# Fitting a helical minibinder to MobC

A binder that lies against exposed leucines and isoleucines has to shield them from water without burying the charged groups nearby that need water or a partner. This problem arose on the bacterial plasmid mobilization relaxosome protein MobC, where a largely helical site mixed both kinds of side chain. All structures and binding effects described here came from computation rather than measurement.

Target sequence: MEKRTREIKIRLTDSEHQRLIDRCDRTHLAEWLRQLGLGEHTSRKRRLPDVAPELLRQVSGIGNNLNQIARRLNQLDGLNPTDRVSLLAVLNSLDRNLSELLEQHRDR

Starting minibinder, 69 residues in two helices: NNSENGEESEYERMRRELRRILIVDTRMYLELLRRLKRKFKREGDEETYIKVKNLIEKYEKELKKLEAQ

Folding the sequences together gives this model.
């Protein structure tokens, strides 16, 4: 096993340092940076178990928006402009959120 | 089943489950969009009717892609 005898020094702002720590998925930051730089690190985007809580929150958000639309439809005899704007805003939010989830799933 | 497919099977199982949930959500959204389409057509809201019609077309395509996997 080859010994590691070379070092580099990287100056960071406090913000950059914290952002790297937050993103690091290894025990040691230096190991993670080395793996990334050498092209030896596995993409985090394809590790479904790591993102499962976020995906569940996004799916729950879609369900809540769908329920909101259903409630508004049941309450409306006719549409005044304020109700129309509100429905359009919820539709746009659902389109954005569902489109994002579909793209993330299709990418792997 | 089994140990040989453990990690890869778990990953594929979770992706298959997520696809199922996305199919359900997309079908629910389409059903709601179709109800909105009829409502806005009855009320003469042409601008919203066209927007909803375009969303239906988009998500019918997305649903086909999901179901073909």
């Amino acid at each position: 096993m080859e010994k590691r005898t070379r070092e580099i020094k990287i100056r960071l702002t406090d913000s950059e340092h914290q952002r790297l720590i937050d993103r690091c998925d290894r025990t040691h930051l230096a190991e993670w940076l080395r793996q990334l730089g050498l092209g030896e690190h596995t993409s985090r985007k394809r590790r479904l178990p790591d993102v499962a809580p976020e995906l569940l929150r996004q799916v729950s958000g879609i369900g809540n928006n769908l329920n909101q639309i259903a409630r508004r439809l049941n309450q409306l005899d006719g549409l005044n402009p304020t109700d129309r704007v509100s429905l359009l805003a919820v539709l746009n939010s659902l389109d954005r959120n569902l489109s994002e989830l579909l793209e993330q799933h299709r990418d792997r | 089943n089994n140990s040989e497919n453990g990690e890869e099977s778990e990953y594929e199982r979770m992706r298959r489950e997520l696809r199922r949930i996305l199919i359900v959500d997309t079908r629910m959204y389409l059903e709601l969009l179709r109800r909105l389409k009829r409502k806005f057509k009855r009320e003469g809201d042409e601008e919203t009717y066209i927007k909803v019609k375009n969303l239906i077309e988009k998500y019918e395509k997305e649903l086909k892609k999901l179901e073909a996997q």

Each variant was made from the running best and compared with it. Mutated positions always belong to the binder.

## Along the first helix

The first variant combined L to R at position 36 with F to Q at position 40. The leucine had rested against target L73 and L91, and the phenylalanine against target L79. Predicted binding was weaker, and the model could not place the variant reliably. Arginine probably suited the leucine-rich patch poorly, although the two mutations were not separated.

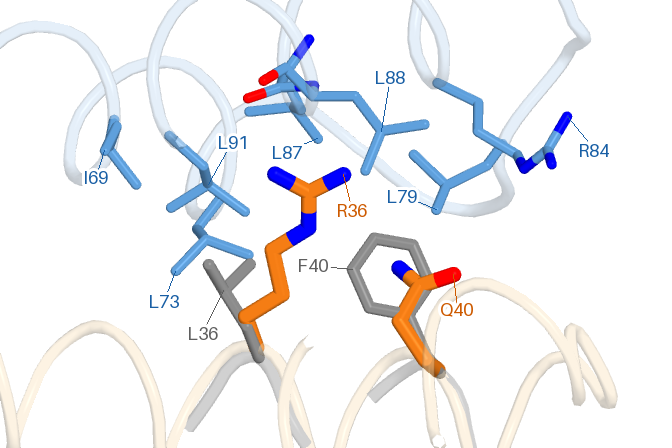
L to R at position 36 and F to Q at position 40 are overlaid on the earlier pose near target L73, L79 and L91, with old side chains gray, new ones orange and target residues blue. These views use one predicted model apiece and draw its polar contacts as dashes; the text counts only contacts that most of the models share.

Next came L to Y at position 18, R to Y at position 19 and L to K at position 22. The first two residues had only grazed target H105 and, for position 18, target L48 and L55, whereas binder L22 had nestled among target L101, L102 and H105. This variant was predicted to bind worse, and its placement was uncertain. A lysine charge between leucines was a plausible cause, since it would give up water with little in return.

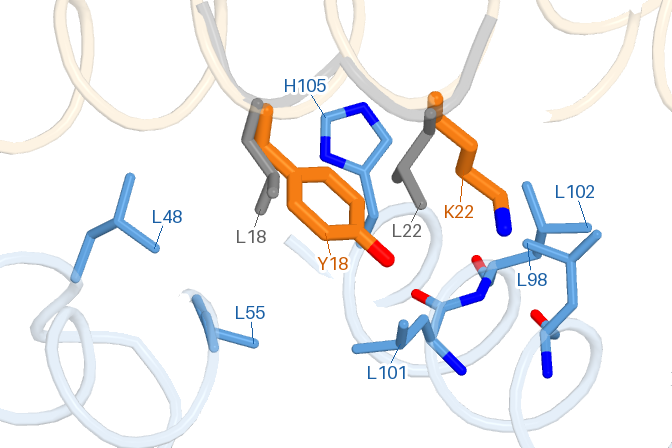
L to Y at position 18 and L to K at position 22 are overlaid on the earlier pose near target L55, L101, L102 and H105.

## The tyrosines at positions 11 and 59

Y to E at position 11 was paired with Y to W at position 59. Binder Y11 had lain against target L48, while binder Y59 had hydrogen-bonded to the side chain and backbone of target D95 and covered target L98 and L102. The modelled interaction got weaker, with no dependable binding arrangement. Tryptophan is bulkier and lacks the hydroxyl, so it may have been unable to reproduce those bonds.

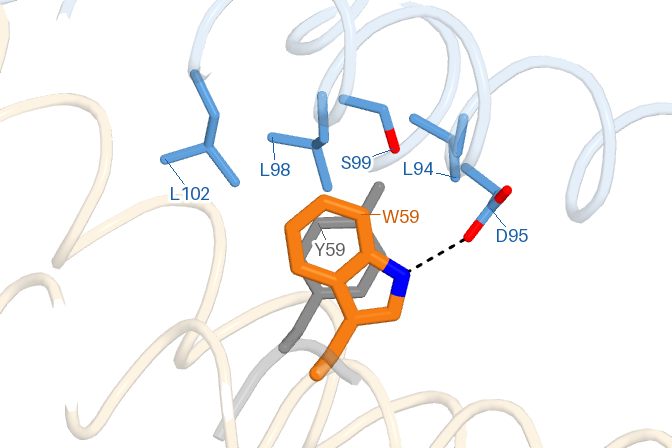
Y to W at position 59 is shown with target D95, L98, S99 and L102.

Another variant carried Y to R at position 11 and R to M at position 19, replacing the ring beside target L48 and the arginine that brushed target H105. Predicted affinity decreased, and no clear pose emerged. Both charged replacements at position 11 may have covered the target leucine poorly, but neither was tried alone.

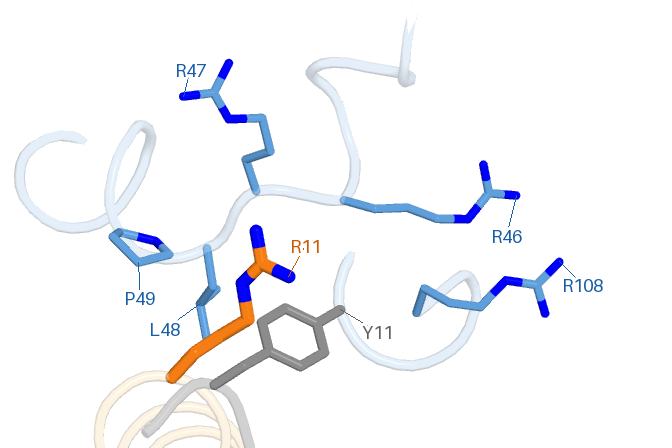
Y to R at position 11 is overlaid on the earlier pose near target R47, L48 and R108.

E to K at position 43 and Y to L at position 59 altered the glutamate touching target L79 and the tyrosine bonded to target D95. The variant was predicted to bind more weakly and could not be positioned with confidence. Leucine offered no hydrogen bond, and the new lysine may have been unwelcome near target R84. The starting design remained the running best.

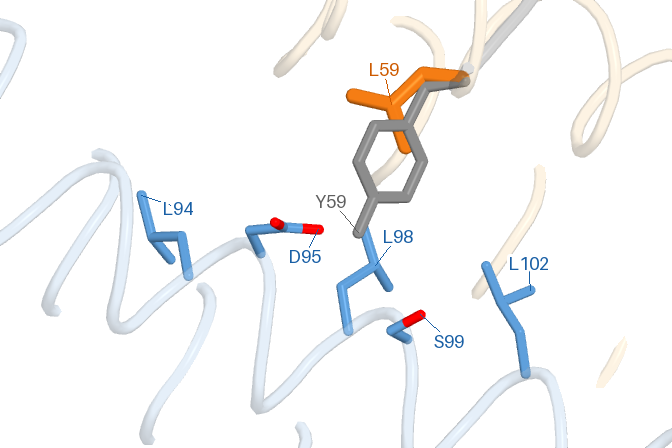
Y to L at position 59 is overlaid on the earlier pose near target D95, L98 and L102.

## The central leucines and their charged borders

D to L at position 25 came with F to D at position 40. The aspartate had sat against target I62, and the phenylalanine against target L79. Predicted binding was much stronger, and this variant became the running best. Binder L25 touched target I62 and L98, while binder D40 formed a salt bridge with target R84. Elsewhere, binder L18 settled against target H105 and binder Y59 gained a hydrogen bond to target S99. The pair probably helped by taking a charge off a hydrophobic surface and placing one beside an opposite charge, though the share of each was unknown.

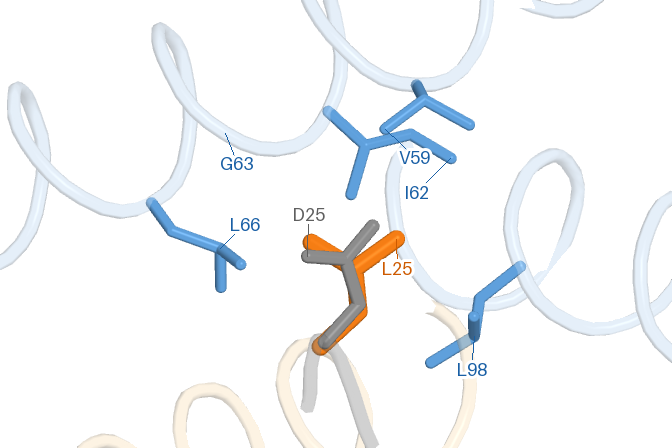
D to L at position 25 is shown with target V59, I62 and L98.

The following variant contained M to R at position 28, Y to F at position 29 and Q to E at position 69. The methionine had touched target L66, and the glutamine had skimmed target H105. The tyrosine had lain among target L66, L91, L94, D95 and L98, hydrogen-bonding to the L91 backbone. Predicted affinity increased, and all three mutations were carried forward. Binder R28 still leaned on target L66, binder F29 stayed against target L66, L91 and L94, and binder E69 hydrogen-bonded to target H105. That bond may have helped, as may removing a hydroxyl from oily surroundings.

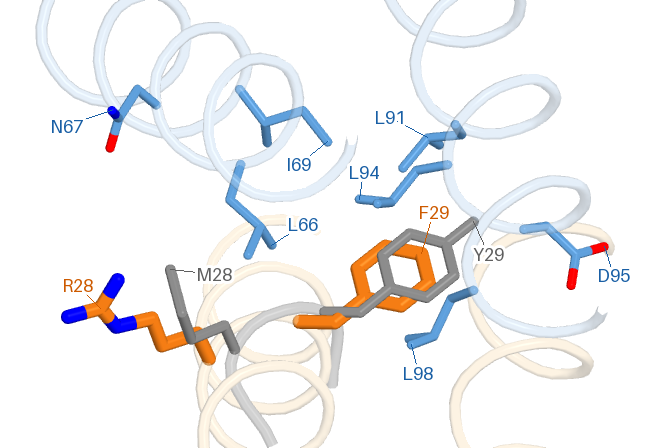
Y to F at position 29 and M to R at position 28 are shown with target L66, N67, L91 and L94.

R to E at position 15 was combined with D to Y at position 40. The arginine had hydrogen-bonded to the backbone of target H105 and R108, and the aspartate had paired with target R84 and touched target L79. The modelled interaction got far weaker, and no trustworthy pose was found. Glutamate cannot donate hydrogen bonds to backbone carbonyls and tyrosine cannot replace a salt bridge, so either loss could have mattered.

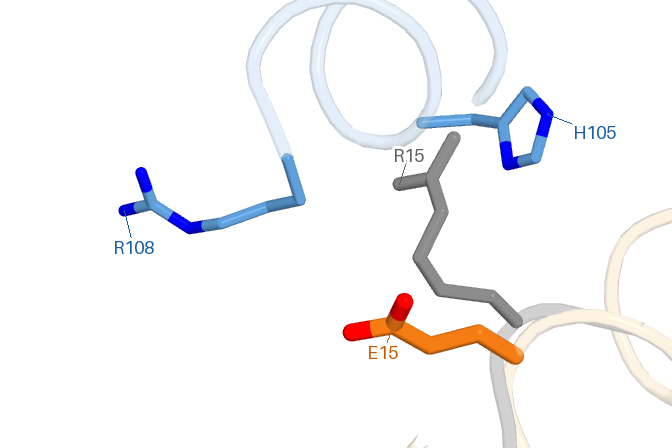
R to E at position 15 is overlaid on the earlier pose near target H105 and R108.

## The target helix from L88 to H105

K to I at position 51, Y to F at position 59 and K to A at position 64 were made together. Binder K51 had touched target L88 and hydrogen-bonded to target N92, binder Y59 had bonded to target D95 and S99, and binder K64 had no lasting contact. This variant was predicted to bind much worse, with its position unresolved. Every replacement at position 59 had now removed the hydroxyl and accompanied a predicted loss, suggesting that this group mattered, although other mutations were always present.

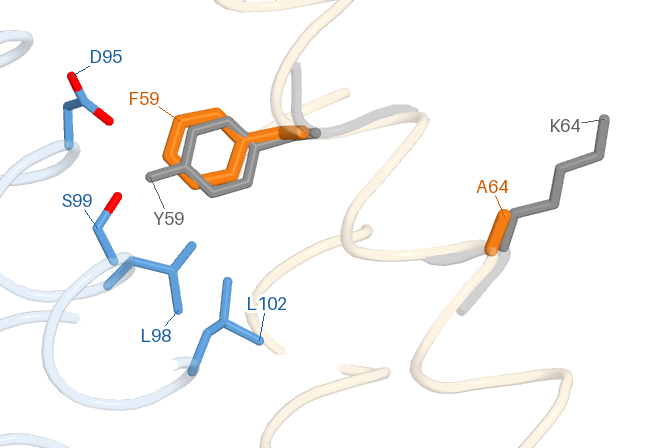
Y to F at position 59 and K to A at position 64 are overlaid on the earlier pose, with target D95, L98, S99 and L102 drawn.

The next variant joined E to R at position 10, I to V at position 21 and L to F at position 22. The old residues had touched, respectively, target R47, target V59 and the cluster of target L101, L102 and H105. Predicted affinity decreased sharply, and the model gave no reliable complex. Phenylalanine may have been the wrong shape for the cluster, and the shorter valine may have covered target V59 less well.

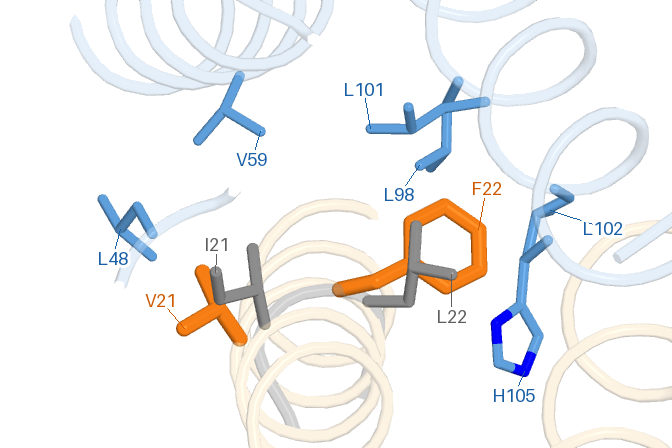
L to F at position 22 and I to V at position 21 are overlaid on the earlier pose near target V59, L101, L102 and H105.

L to E at position 22 was tried with R to S at position 28 and E to R at position 69. These replaced the leucine in that same cluster, the arginine on target L66 and the glutamate bonded to target H105. Predicted binding was far weaker, again without a credible pose. Variants with a positive, negative or aromatic residue at position 22 had all lost ground, consistent with a need for both the shape and the hydrophobicity of leucine.

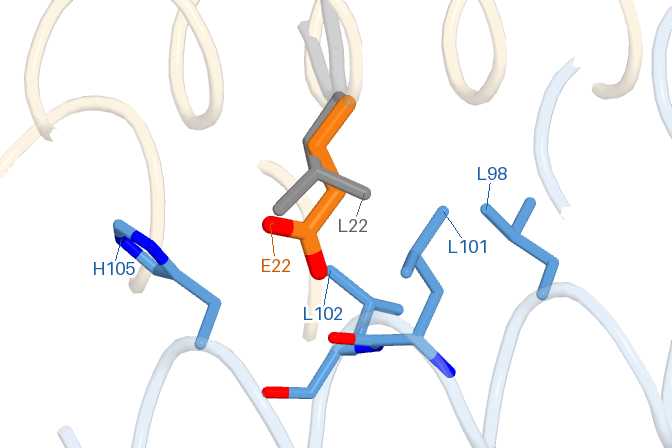
L to E at position 22 is overlaid on the earlier pose near target L101, L102 and H105.

## Around target R106

F to V at position 29 accompanied E to R at position 47 and K to E at position 65. The phenylalanine had contacted target L66, L91 and L94, the glutamate had touched target L88, and the lysine had sat near the like charge of target R106. The variant was predicted to bind much more weakly. Binder V29 touched target L66, L94 and L98 but missed L91, and binder R47 scarcely reached target L88. Binder E65 did form a salt bridge with target R106, but this apparently could not offset the other changes, perhaps chiefly the loss of the large ring.

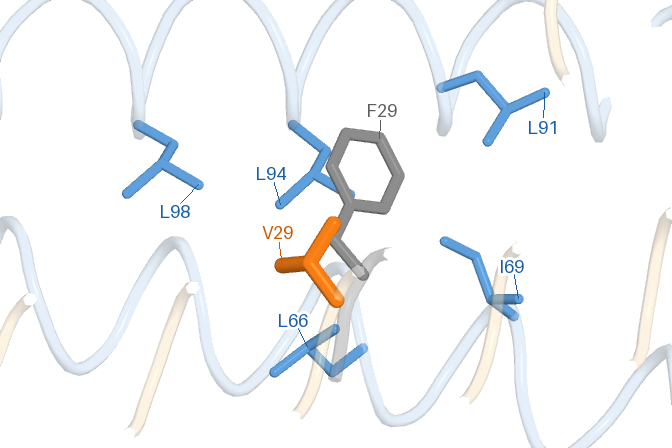
F to V at position 29 is shown with target L66, L91, L94 and L98.

R to F at position 13 changed a residue with no persistent contact, while L to E at position 66 changed one lying on target L102. The modelled interaction got much weaker. Binder F13 found no partner, and binder E66 traded the leucine contact for a salt bridge with target R106. The hydrogen bonds from binder Y59 to target S99 and binder E69 to target H105 also disappeared. An exposed ion pair, competing with water, was probably a poor substitute for hydrophobic cover.

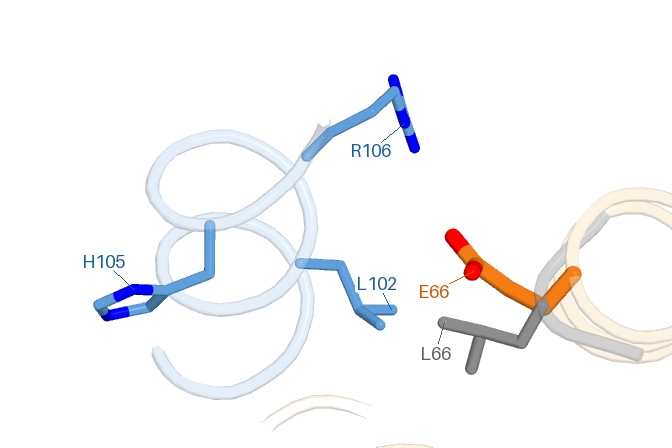
L to E at position 66 is shown with target L102, H105 and R106.

A further variant had L to A at position 55, E to H at position 62 and E to S at position 69. The leucine had rested on target D95, binder E62 had touched target L102 and paired with target R106, and binder E69 had bonded to target H105. Predicted affinity decreased greatly. Binder A55 and S69 made no steady contacts, and binder H62 kept target L102 but lost the salt bridge. The binder shifted, also losing contacts with target L88 and N92, which suggested that the replaced residues had together held the second helix in place.

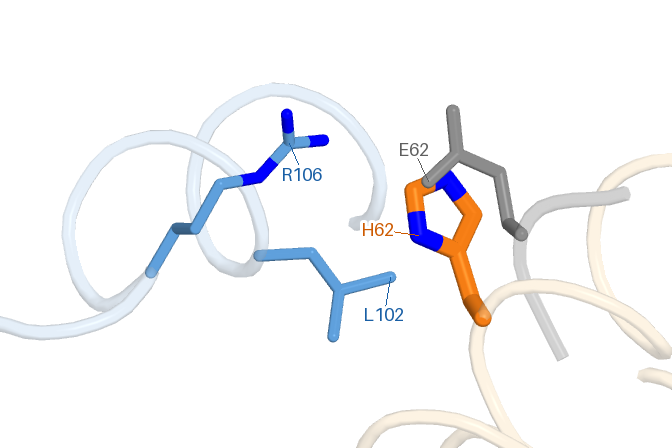
E to H at position 62 is shown with target L102 and R106.

## The flanks of the interface

T to I at position 26 was combined with T to S at position 48. The first threonine had grazed target L98, and the second had lain against target L88. This variant was predicted to bind more tightly and became the running best. Binder I26 lightly touched target L98 and L102, and binder S48 drew back from target L88. Binder R19, L25 and L36 gained contact with target H105, L98 and L91, respectively, while the second helix lost some contact with target L88 and L102. The first helix may have seated better, but the contacts gave no clear explanation.

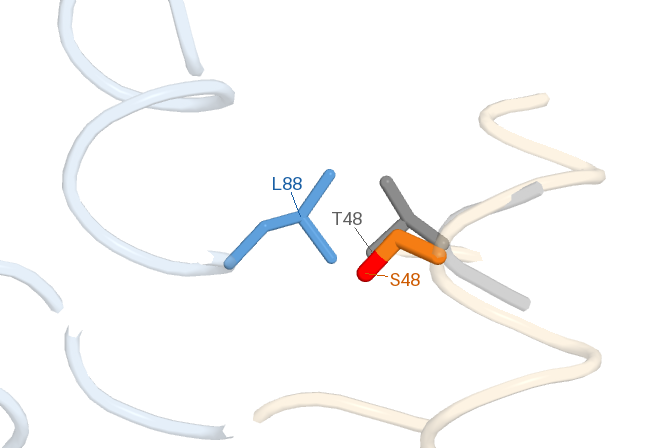
T to S at position 48 is shown beside target L88, with the old binder overlaid on the new pose.

E to D at position 7, which had no stable contact, came with L to F at position 32, which had fitted against target L66, I69, A70 and L73. Predicted binding was much weaker. Binder D7 stayed clear of the target. Binder F32 reached target L91 but left target L66, and binder L36 lost its hold on target L73 and L91. The larger ring probably displaced a useful neighbor.

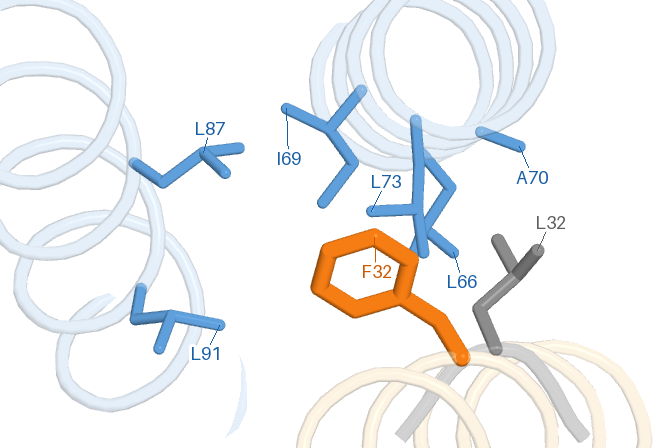
L to F at position 32 is shown with target L66, I69, A70, L73 and L91.

N to P at position 2, S to G at position 9 and E to R at position 10 all changed residues without steady target contacts in the running best. Predicted affinity was essentially unchanged, and the mutations were not kept. The new residues made no lasting contacts either, so this end of the binder appeared tolerant. The result also suggested that the earlier sharp loss involving position 10 owed more to positions 21 and 22.

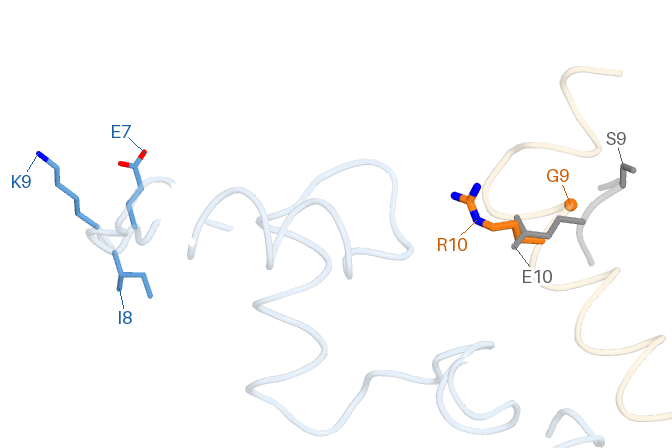
E to R at position 10 and S to G at position 9 are shown with target E7, I8 and K9.

## What the predictions favored

The best design overall carried D to L at position 25, T to I at position 26, M to R at position 28, Y to F at position 29, F to D at position 40, T to S at position 48 and Q to E at position 69. It was predicted to bind far better than the starting design, with a confidently modelled interface.

Final sequence: NNSENGEESEYERMRRELRRILIVLIRRFLELLRRLKRKDKREGDEESYIKVKNLIEKYEKELKKLEAE

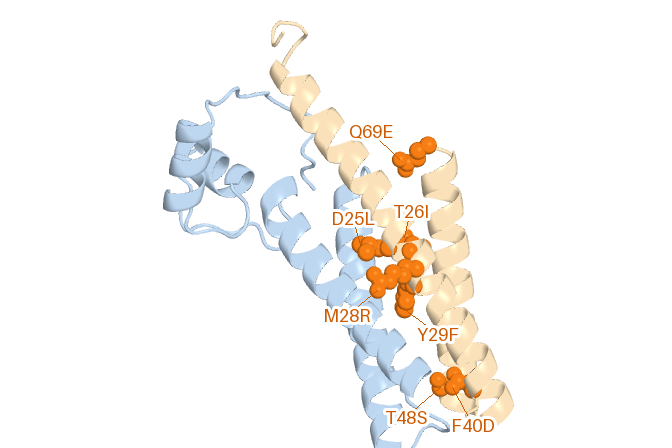
The final complex is shown with the target pale blue, the binder pale orange and the side chains that differ from the start as orange spheres.

Since mutations came in groups, preferences at single positions remained inferences. The predictions favored a closely fitted hydrophobic stripe on the binder's first helix: leucine at position 22 against target L101 and L102, leucine at 25 against target I62 and L98, phenylalanine at 29 against target L66, L91 and L94, and leucines at 32 and 36 around target L73. Leucine at position 66 added cover for target L102.

Around this stripe, they favored polar side chains with specific partners: tyrosine at position 59 for target D95 and S99, glutamate at 62 for target R106, and arginine at 15 and glutamate at 69 for target H105. Aspartate at 40 was retained too, though in the final model binder D45 supplied the salt bridge to target R84. The predictions disfavored charges within the stripe, larger rings at positions 22 and 32, a small residue at 29, loss of the hydroxyl at 59, and salt bridges gained at the expense of hydrophobic contact with target L102.